The target is rubrerythrin from Peptoniphilaceae.

Target sequence: MTQRVDGEAILHLLAQNEQEVAKVYRHIAEDAKMGDIYFENMAKDEDNHHKAYMKLAEQAKADGGWVVDADEYDFFRLRLERSLLAKPEELLEKAKKIRDKMEMFELAERIERETVEIVRELQDIIPRFAPEELKIIEREEKAHLKKVTERIRDNMLNVRGM

Starting nanobody, numbered sequentially along its chain: DVQLVESGGGLVQAGGSLRLSCAASGFTFSKYNLYWGRQAPGKGREWVSGIRKKRSRTAYASSVKGRFTISRDNAKNTLYLQMNNLKPEDTALYYCAKRISPYTHEYYWGQGTQVTVSS

Backbone model:
Amino acid sequence: MTQRVDGEAILHLLAQNEQEVAKVYRHIAEDAKMGDIYFENMAKDEDNHHKAYMKLAEQAKADGGWVVDADEYDFFRLRLERSLLAKPEELLEKAKKIRDKMEMFELAERIERETVEIVRELQDIIPRFAPEELKIIEREEKAHLKKVTERIRDNMLNVRGM
Amino acid sequence: DVQLVESGGGLVQAGGSLRLSCAASGFTFSKYNLYWGRQAPGKGREWVSGIRKKRSRTAYASSVKGRFTISRDNAKNTLYLQMNNLKPEDTALYYCAKRISPYTHEYYWGQGTQVTVSS
């Protein structure tokens, strides 16, 4: 069973998320206590993902939207609605309220993990829409998740060692 | 007639475990994504977990991820929720759910099974 979905709107939401995540990562990179240059590099990647999603949104608009399995789309929407990605405009303010380094890295981990999950689920509902581009984005977001997870482990070992 | 019948709830101490079951009938079980939701006293219903028709794909609310595991047995028409490391805030009436039809956003919800976690 199928329904038509506004793919442009979904891709704009993802593009907005990448823009806000870049701001969060630059906030982390500039903090003297957190001083982690790797977050500036990840922020640059998120700027590129923002541009990629904006281009894909133009393509989805030109295609007249997506035709998807309705039950699979409901599953995707429920995942998205419960994720940090549902309200990108709240991300930077959430990050600015965090003072603890471990808590900040846990926010970054959640951001990356949920982004990977959503991109993966999106590809499942639209397997023929820009499959090479979306797989590249997923791969790069997985690399970000790995990096953040490593930073969390390093920070935990330092805390325990103190 | 569609039926979703939850069982396995009860009273458990914090840190404990429970396994919920949802026996389904009246529809082709294997053709639907399935969900667990919960409702704590005085609060609205919230989504807890979902499992796609393709059993290898699951999703969880952030508050339960790593502690709860959803699964399904299509041969037995049964949905499961394994709940580990239970906390007092997990206290709620737990429901299983499915989409009423592919053409609506409405869900059929079971009667629910009560889970109460004491400190």
């Amino acid at each position: 069973m199928t329904q038509r979905v506004d793919g442009e709107a979904i891709l704009h939401l993802l593009a907005q998320n990448e823009q806000e995540v870049a701001k969060v990562y630059r906030h982390i990179a500039e903090d003297a206590k957190m001083g982690d240059i790797y977050f500036e590099n990840m922020a640059k990647d998120e700027d590129n993902h923002h541009k990629a999603y904006m281009k894909l949104a133009e393509q989805a608009k030109a295609d007249g939207g997506w035709v998807v399995d309705a039950d699979e789309y409901d599953f995707f929407r429920l995942r998205l609605e419960r994720s940090l990605l549902a309200k990108p405009e709240e991300l930077l303010e959430k990050a600015k309220k965090i003072r603890d380094k471990m808590e900040m890295f846990e926010l970054a981990e959640r951001i990356e993990r949920e982004t990977v999950e959503i991109v993966r689920e999106l590809q499942d509902i639209i397997p023929r829409f820009a499959p090479e581009e979306l797989k590249i984005i997923e791969r790069e977001e997985k690399a970000h998740l790995k990096k953040v997870t490593e930073r969390i482990r390093d920070n935990m070992l330092n805390v325990r060692g103190m | 007639d569609v039926q979703l019948v939850e069982s396995g709830g009860g009273l458990v101490q914090a840190g404990g475990s429970l396994r919920l079951s949802c026996a389904a009938s009246g529809f082709t079980f294997s053709k639907y994504n399935l969900y667990w939701g919960r409702q704590a006293p005085g609060k609205g219903r919230e989504w807890v977990s979902g499992i796609r028709k393709k059993r290898s794909r699951t999703a969880y609310a952030s508050s339960v991820k790593g502690r709860f595991t959803i699964s399904r047995d299509n041969a037995k028409n049964t949905l499961y929720l394994q709940m580990n490391n239970l906390k007092p805030e997990d206290t709620a009436l737990y429901y299983c759910a499915k989409r009423i039809s592919p053409y609506t956003h409405e869900y059929y919800w079971g009667q629910g099974t009560q889970v109460t976690v004491s400190s």

No measurements stand behind these structures and binding outcomes; all are computed predictions.

The N33I/R99A/H105R mutant should bind the target less avidly than the starting nanobody, which remains the current lead. The mutations fall in CDR1 (position 33) and CDR3 (99 and 105). Neither molecule can be placed reliably on the target, so no contact explains the difference.

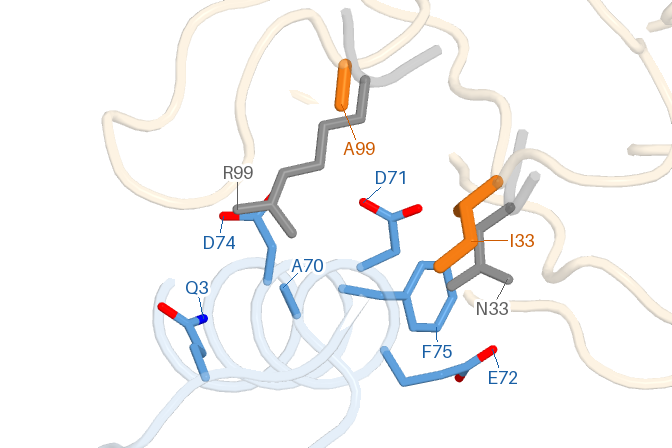
N33I and R99A near target A70, D71, E72, D74 and F75, with old side chains in gray, new ones in orange and target residues in blue. Each close-up shows one of several predicted models, with close polar atoms joined by dashes; the text goes by what most predictions agree on, which may be fewer bonds.

Adding K53N to the binder should make binding weaker. CDR2 gives up a positive charge, but with the docking still uncertain, the loss cannot be traced to any partner.

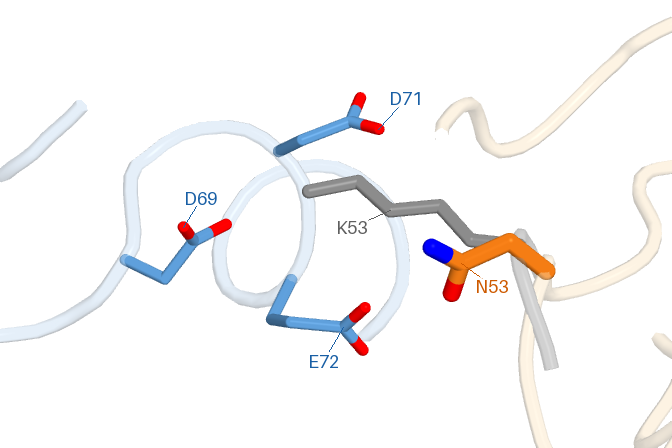
K53N with target D69, D71 and E72.

Binding by the G50L mutant is predicted to trail that of the current lead. A branched hydrocarbon fills a CDR2 position that had no side chain, and again there is no dependable complex to interpret.

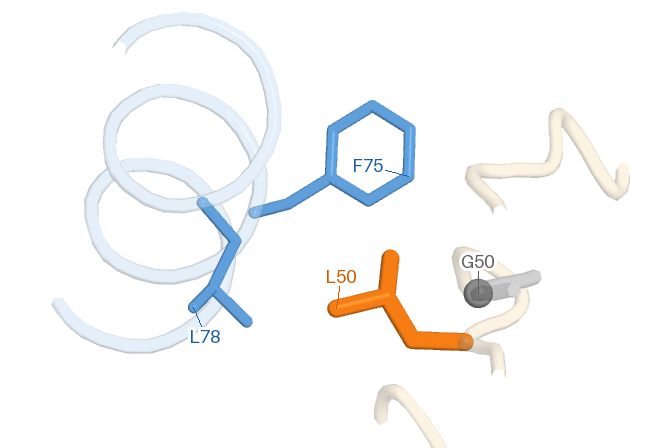
G50L with target F75 and L78.

When R99E is introduced, the modelled complex is weaker. The mutation reverses a charge in CDR3 and leaves the binding mode unresolved.

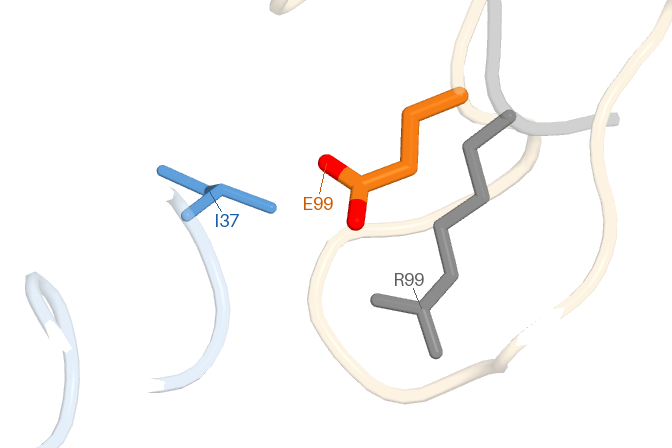
R99E with target I37, the old binder laid onto the new pose.

The Y35H/R52Y/Y107L mutant should bind less avidly than the current lead. Every CDR changes and no clear pose emerges, so the decline cannot be assigned to one mutation.

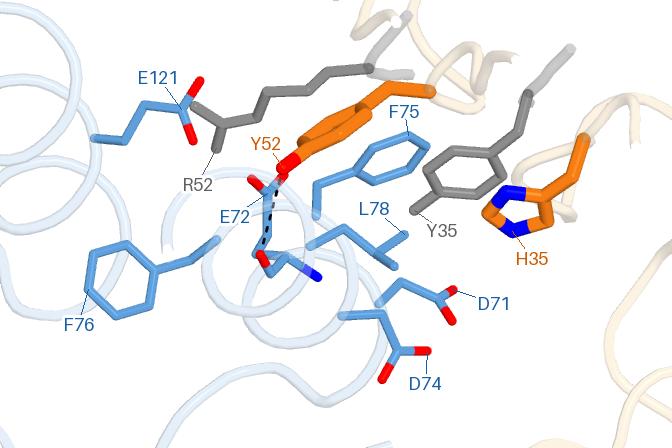
R52Y and Y35H with target E72, D74, F75, L78 and E121.

Adding Y32R, A59Q and H105R should make binding tighter, and this mutant becomes the current lead. The nanobody now takes a well-defined position on a largely helical, acidic surface. In CDR1, R32 lies against target M1 and forms a salt bridge with target D71. In CDR2, Q59 rests on target F75 and R79 and hydrogen-bonds to the F75 backbone and to target E121. In CDR3, R105 pairs with target E81 while lying along target R77, despite their like charges.

Arginines plausibly suit these carboxylates, and glutamine offers reach and hydrogen bonding that alanine lacks. The credit nevertheless belongs to the set, since none is tested alone and H105R also appeared in a losing combination.

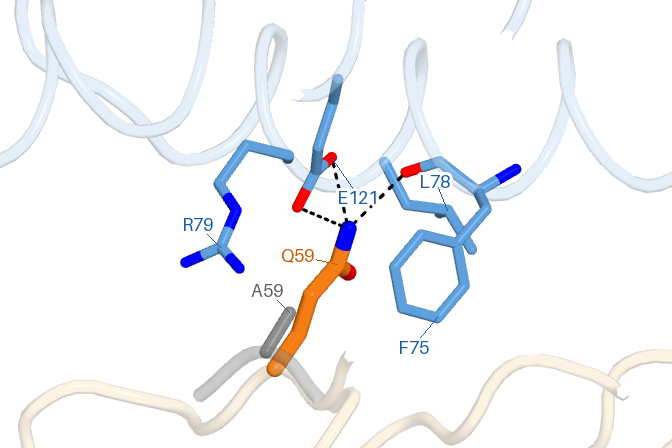
A59Q with target F75, L78, R79 and E121.

Binding by the R57Y mutant is expected to resemble that of the current lead, which is retained. In CDR2, R57 lies against target F75 and E121 and forms a salt bridge with target D124, whereas tyrosine only grazes F75 and D124. The contacts do not show why so little is lost, but the salt bridge appears dispensable here.

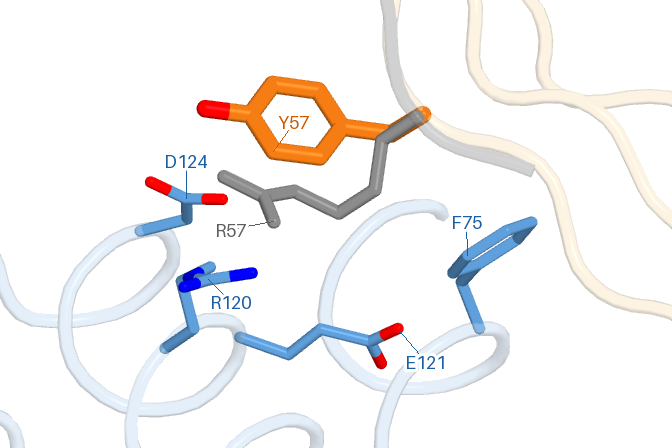
R57Y with target F75, R120, E121 and D124.

When T58D is introduced, the predicted complex is tighter, and the mutation is carried forward. In CDR2, the backbone of T58 hydrogen-bonds to target R79, which D58 merely brushes. Elsewhere, binder P102 gains contact with target Q3, while binder R57 leaves target E121 and binder R99 loses a hydrogen bond to the backbone of target A70. Longer-range attraction between the new carboxylate and R79 may help, but the direct contacts do not account for the gain.

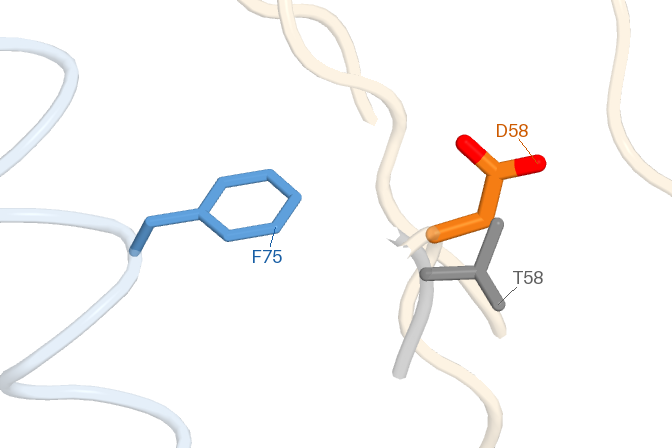
T58D with target F75.

The R57F mutant should bind less avidly than the current lead. Binder R57 now lies along target R120 and pairs with target D124. Phenylalanine keeps the R120 contact but cannot form the salt bridge, and the hydrogen bond from binder Q59 to target E121 also disappears. In this background, the ring seems to bring nothing that repays those polar losses.

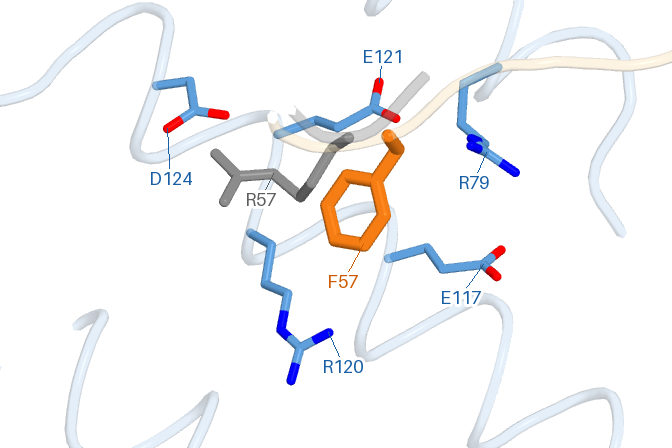
R57F with target R79, E117, R120, E121 and D124.

Adding Y107G should make binding weaker. In CDR3, Y107 both leans on target D74 and hydrogen-bonds to it, whereas glycine makes no lasting contact. The losses spread to other loops, as binder Y35 and Q59 give up hydrogen bonds to target D74 and the F75 backbone, respectively, and binder K53 loses its salt bridge with target E72. The tyrosine probably helps seat the wider interface.

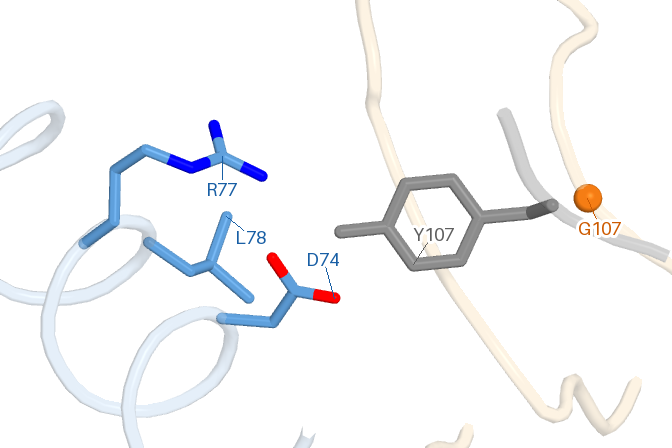
Y107G with target D74, R77 and L78.

Binding by the I51Y/R57Y/S101M mutant is predicted to fall far behind that of the current lead. Binder I51 in CDR2 and S101 in CDR3 only skim target F75 and M1, respectively, while binder R57 pairs with target D124. The mutant has no trustworthy pose. Because R57Y alone was tolerated in an earlier lead, added bulk at 51 or 101 is a reasonable suspect, though neither is isolated.

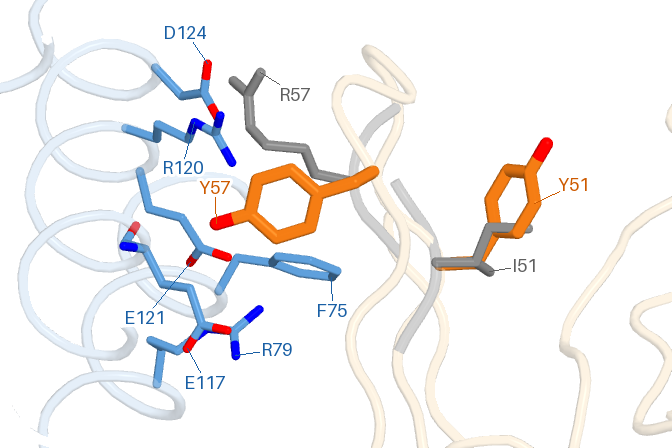
R57Y and I51Y with target F75, R79, R120 and D124, the mutant laid onto the earlier design's pose.

When R32H is introduced, the modelled complex is far weaker. Binder R32 forms a salt bridge with target D71, and with histidine in its place the nanobody no longer docks convincingly. Histidine is shorter and mostly uncharged at neutral pH. Designs with tyrosine here also lacked a clear pose, which suggests that a long, positive side chain serves as an anchor.

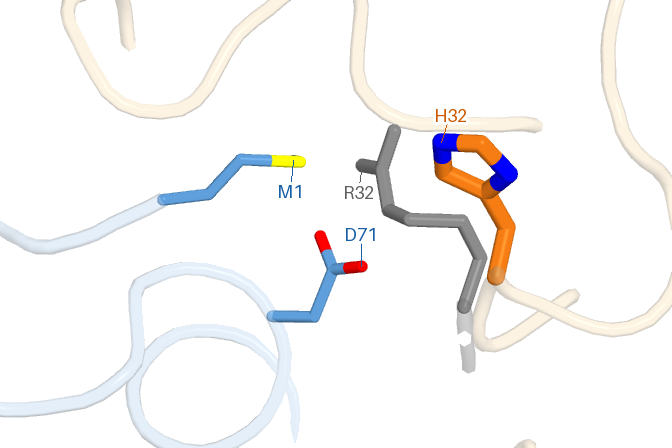
R32H with target M1 and D71.

The I100F mutant should bind less avidly than the current lead. In CDR3, I100 makes only glancing contact with target M1, and phenylalanine finds no stable partner. Binder Y107 gains a hydrogen bond to target R77, but binder P102 loses target Q3. The cost may be indirect, arising from how the larger ring reshapes the loop.

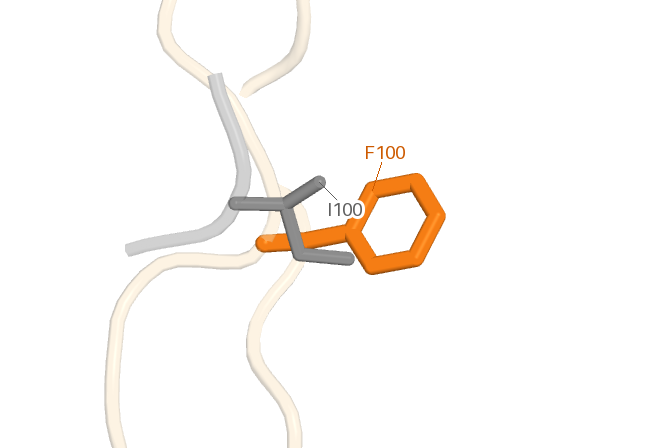
I100F, with no target residue near enough to be drawn.

Adding R32H, N33Y and R105D should make binding much weaker. In the current lead, N33 of CDR1 fits against target D71 and F75 and hydrogen-bonds to D71 and E72, while binder R32 and R105 pair with target D71 and E81. The mutant cannot be positioned with confidence. Tyrosine may crowd the asparagine's site and aspartate may repel E81, but R32H alone causes a large loss, so neither idea is established.

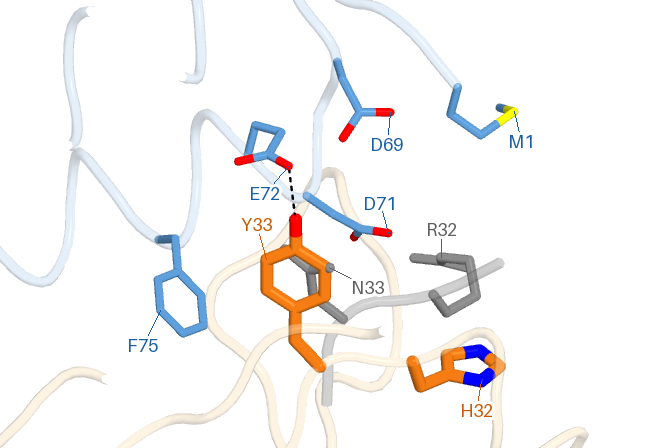
N33Y and R32H with target D69, D71, E72 and F75.

Binding by the P102L mutant is expected to trail that of the current lead. In CDR3, P102 rests on target M1 and Q3; leucine keeps M1 and exchanges Q3 for A70. Binder Y107 shifts its packing from target D74 to L78, binder Q59 settles against target E121, and binder R57 brings its charge close to target R120. Proline's rigidity may hold the loop in a more favorable shape.

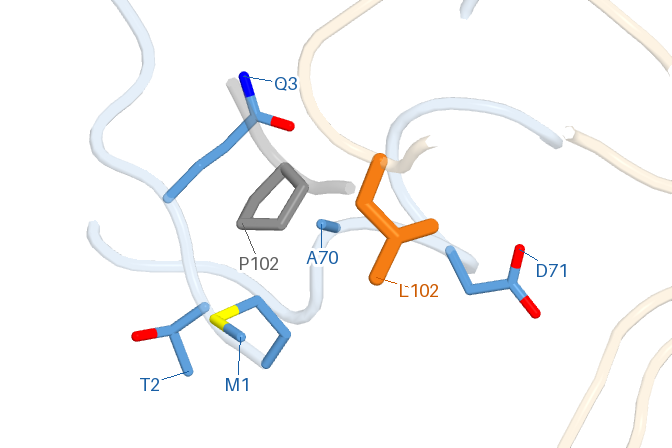
P102L with target M1, Q3 and A70.

When R99A is introduced, the predicted complex is tighter, and this mutant becomes the current lead. Binder R99 forms a salt bridge with target D74 and a hydrogen bond to target Q3, but also sits near the positive target R77. Alanine scarcely reaches D74. Framework W47 of the binder now meets target L78 and binder P102 moves from target Q3 to A70, although binder Y35 loses its hydrogen bond to D74 and binder R57 nears the like charge of target R120.

Relief of crowding and repulsion may outweigh the lost bonds. Any such benefit seems to depend on context, since R99E and a combination containing R99A both fared worse in the starting nanobody, which had no settled pose.

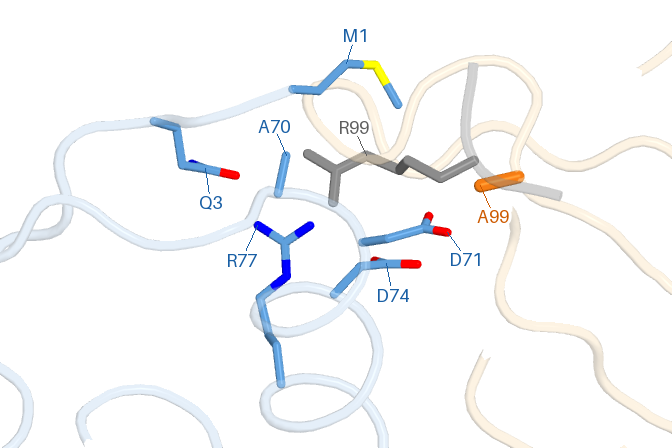
R99A with target Q3, A70, D74 and R77.

The Y35R/S56Y/Y107W mutant should bind far less avidly than the current lead. Binder Y35 covers target F75 and L78, binder S56 in CDR2 lightly meets target D124, and binder Y107 hydrogen-bonds to target D74. No reliable pose survives the mutations. Arginine would put charge on a hydrophobic patch and tryptophan lacks tyrosine's hydroxyl, but the individual effects cannot be separated.

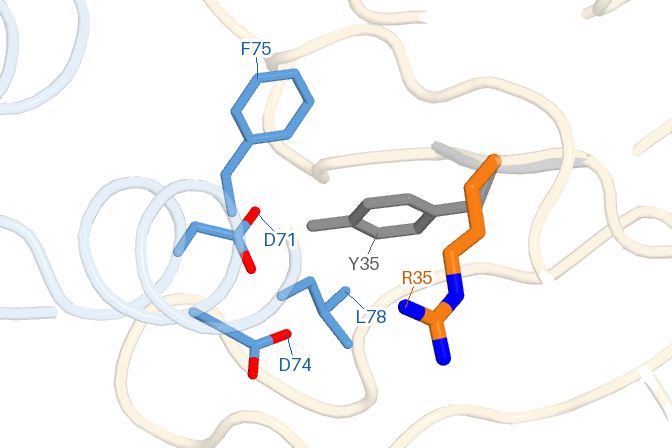
Y35R with target D71, D74, F75 and L78, the mutant laid onto the earlier design's pose.

Adding K53R, R57F and Y103E should make binding tighter, and all three are kept. Binder K53 pairs with target D69 and E72, whereas R53 retains only E72. At binder position 57, phenylalanine gives up the salt bridge with target D124 and a hydrogen bond to the backbone of target R120, but removes the like charge beside R120. Its ring spreads over target V116, E117 and R120, and its backbone, like that of binder D58, hydrogen-bonds to target R79.

In CDR3, Y103 contacts target M1, Q3, A70 and the T2 backbone, of which E103 keeps only Q3. Binder framework residue K65 reaches the similarly charged target R113, while binder Q59 loses its hydrogen bond to target E121 and binder P102 leaves target M1. A better seating of CDR2 may explain the gain, but R57F alone was unfavorable in an earlier lead, so it may need its companions or the intervening R99A.

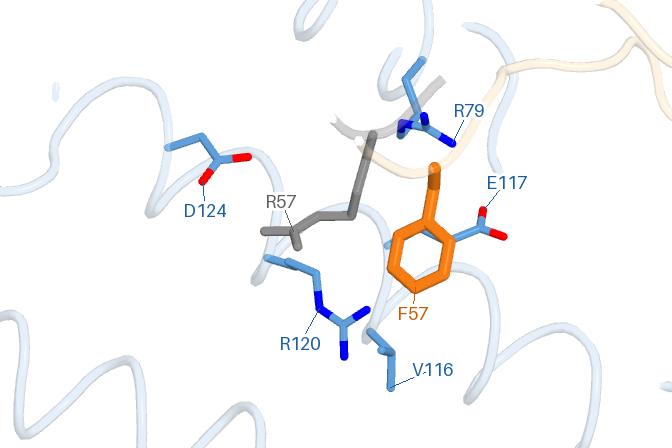
R57F with target R79, V116, E117, R120 and D124.

This mutant is the best design overall, with a confidently modelled interface and predicted binding far better than that of the starting nanobody. It carries Y32R, K53R, R57F, T58D, A59Q, R99A, Y103E and H105R.

Final sequence: DVQLVESGGGLVQAGGSLRLSCAASGFTFSKRNLYWGRQAPGKGREWVSGIRRKRSFDQYASSVKGRFTISRDNAKNTLYLQMNNLKPEDTALYYCAKAISPETREYYWGQGTQVTVSS

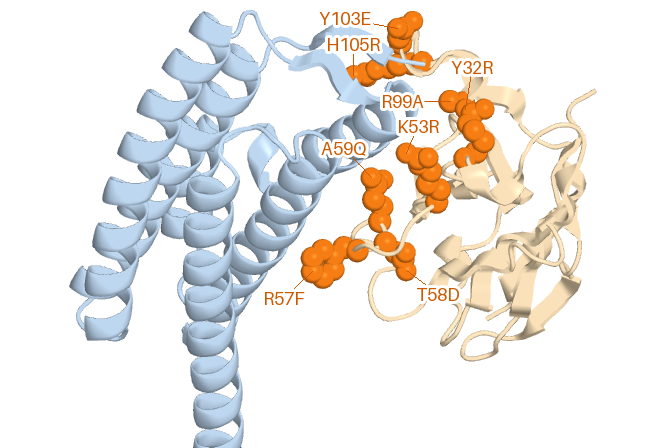
The final complex, with the target in pale blue, the binder in pale orange and side chains that differ from the start as orange spheres.

Against this target, the predictions favor long, positive side chains facing carboxylates: binder R32 at target D71, which has the clearest support, binder R52 and R53 at target E72 (R52 also reaching D124), and binder R105 at target E81. They favor neutral hydrogen-bonding groups alongside, with binder N33 at target D71 and E72, binder Q59 at the target F75 backbone, and binder Y107 at target D74. Aromatic rings supply packing, binder Y35 on target F75 and L78 and, in the final combination, binder F57 on target V116, E117 and R120.

Elsewhere in the binder, the predictions prefer aspartate at 58, proline at 102 and, once the pose is established, a small side chain at 99. They argue against histidine at 32, against stripping away the side chain at 107, and against extra bulk at marginal positions such as 100 and possibly 51 or 101.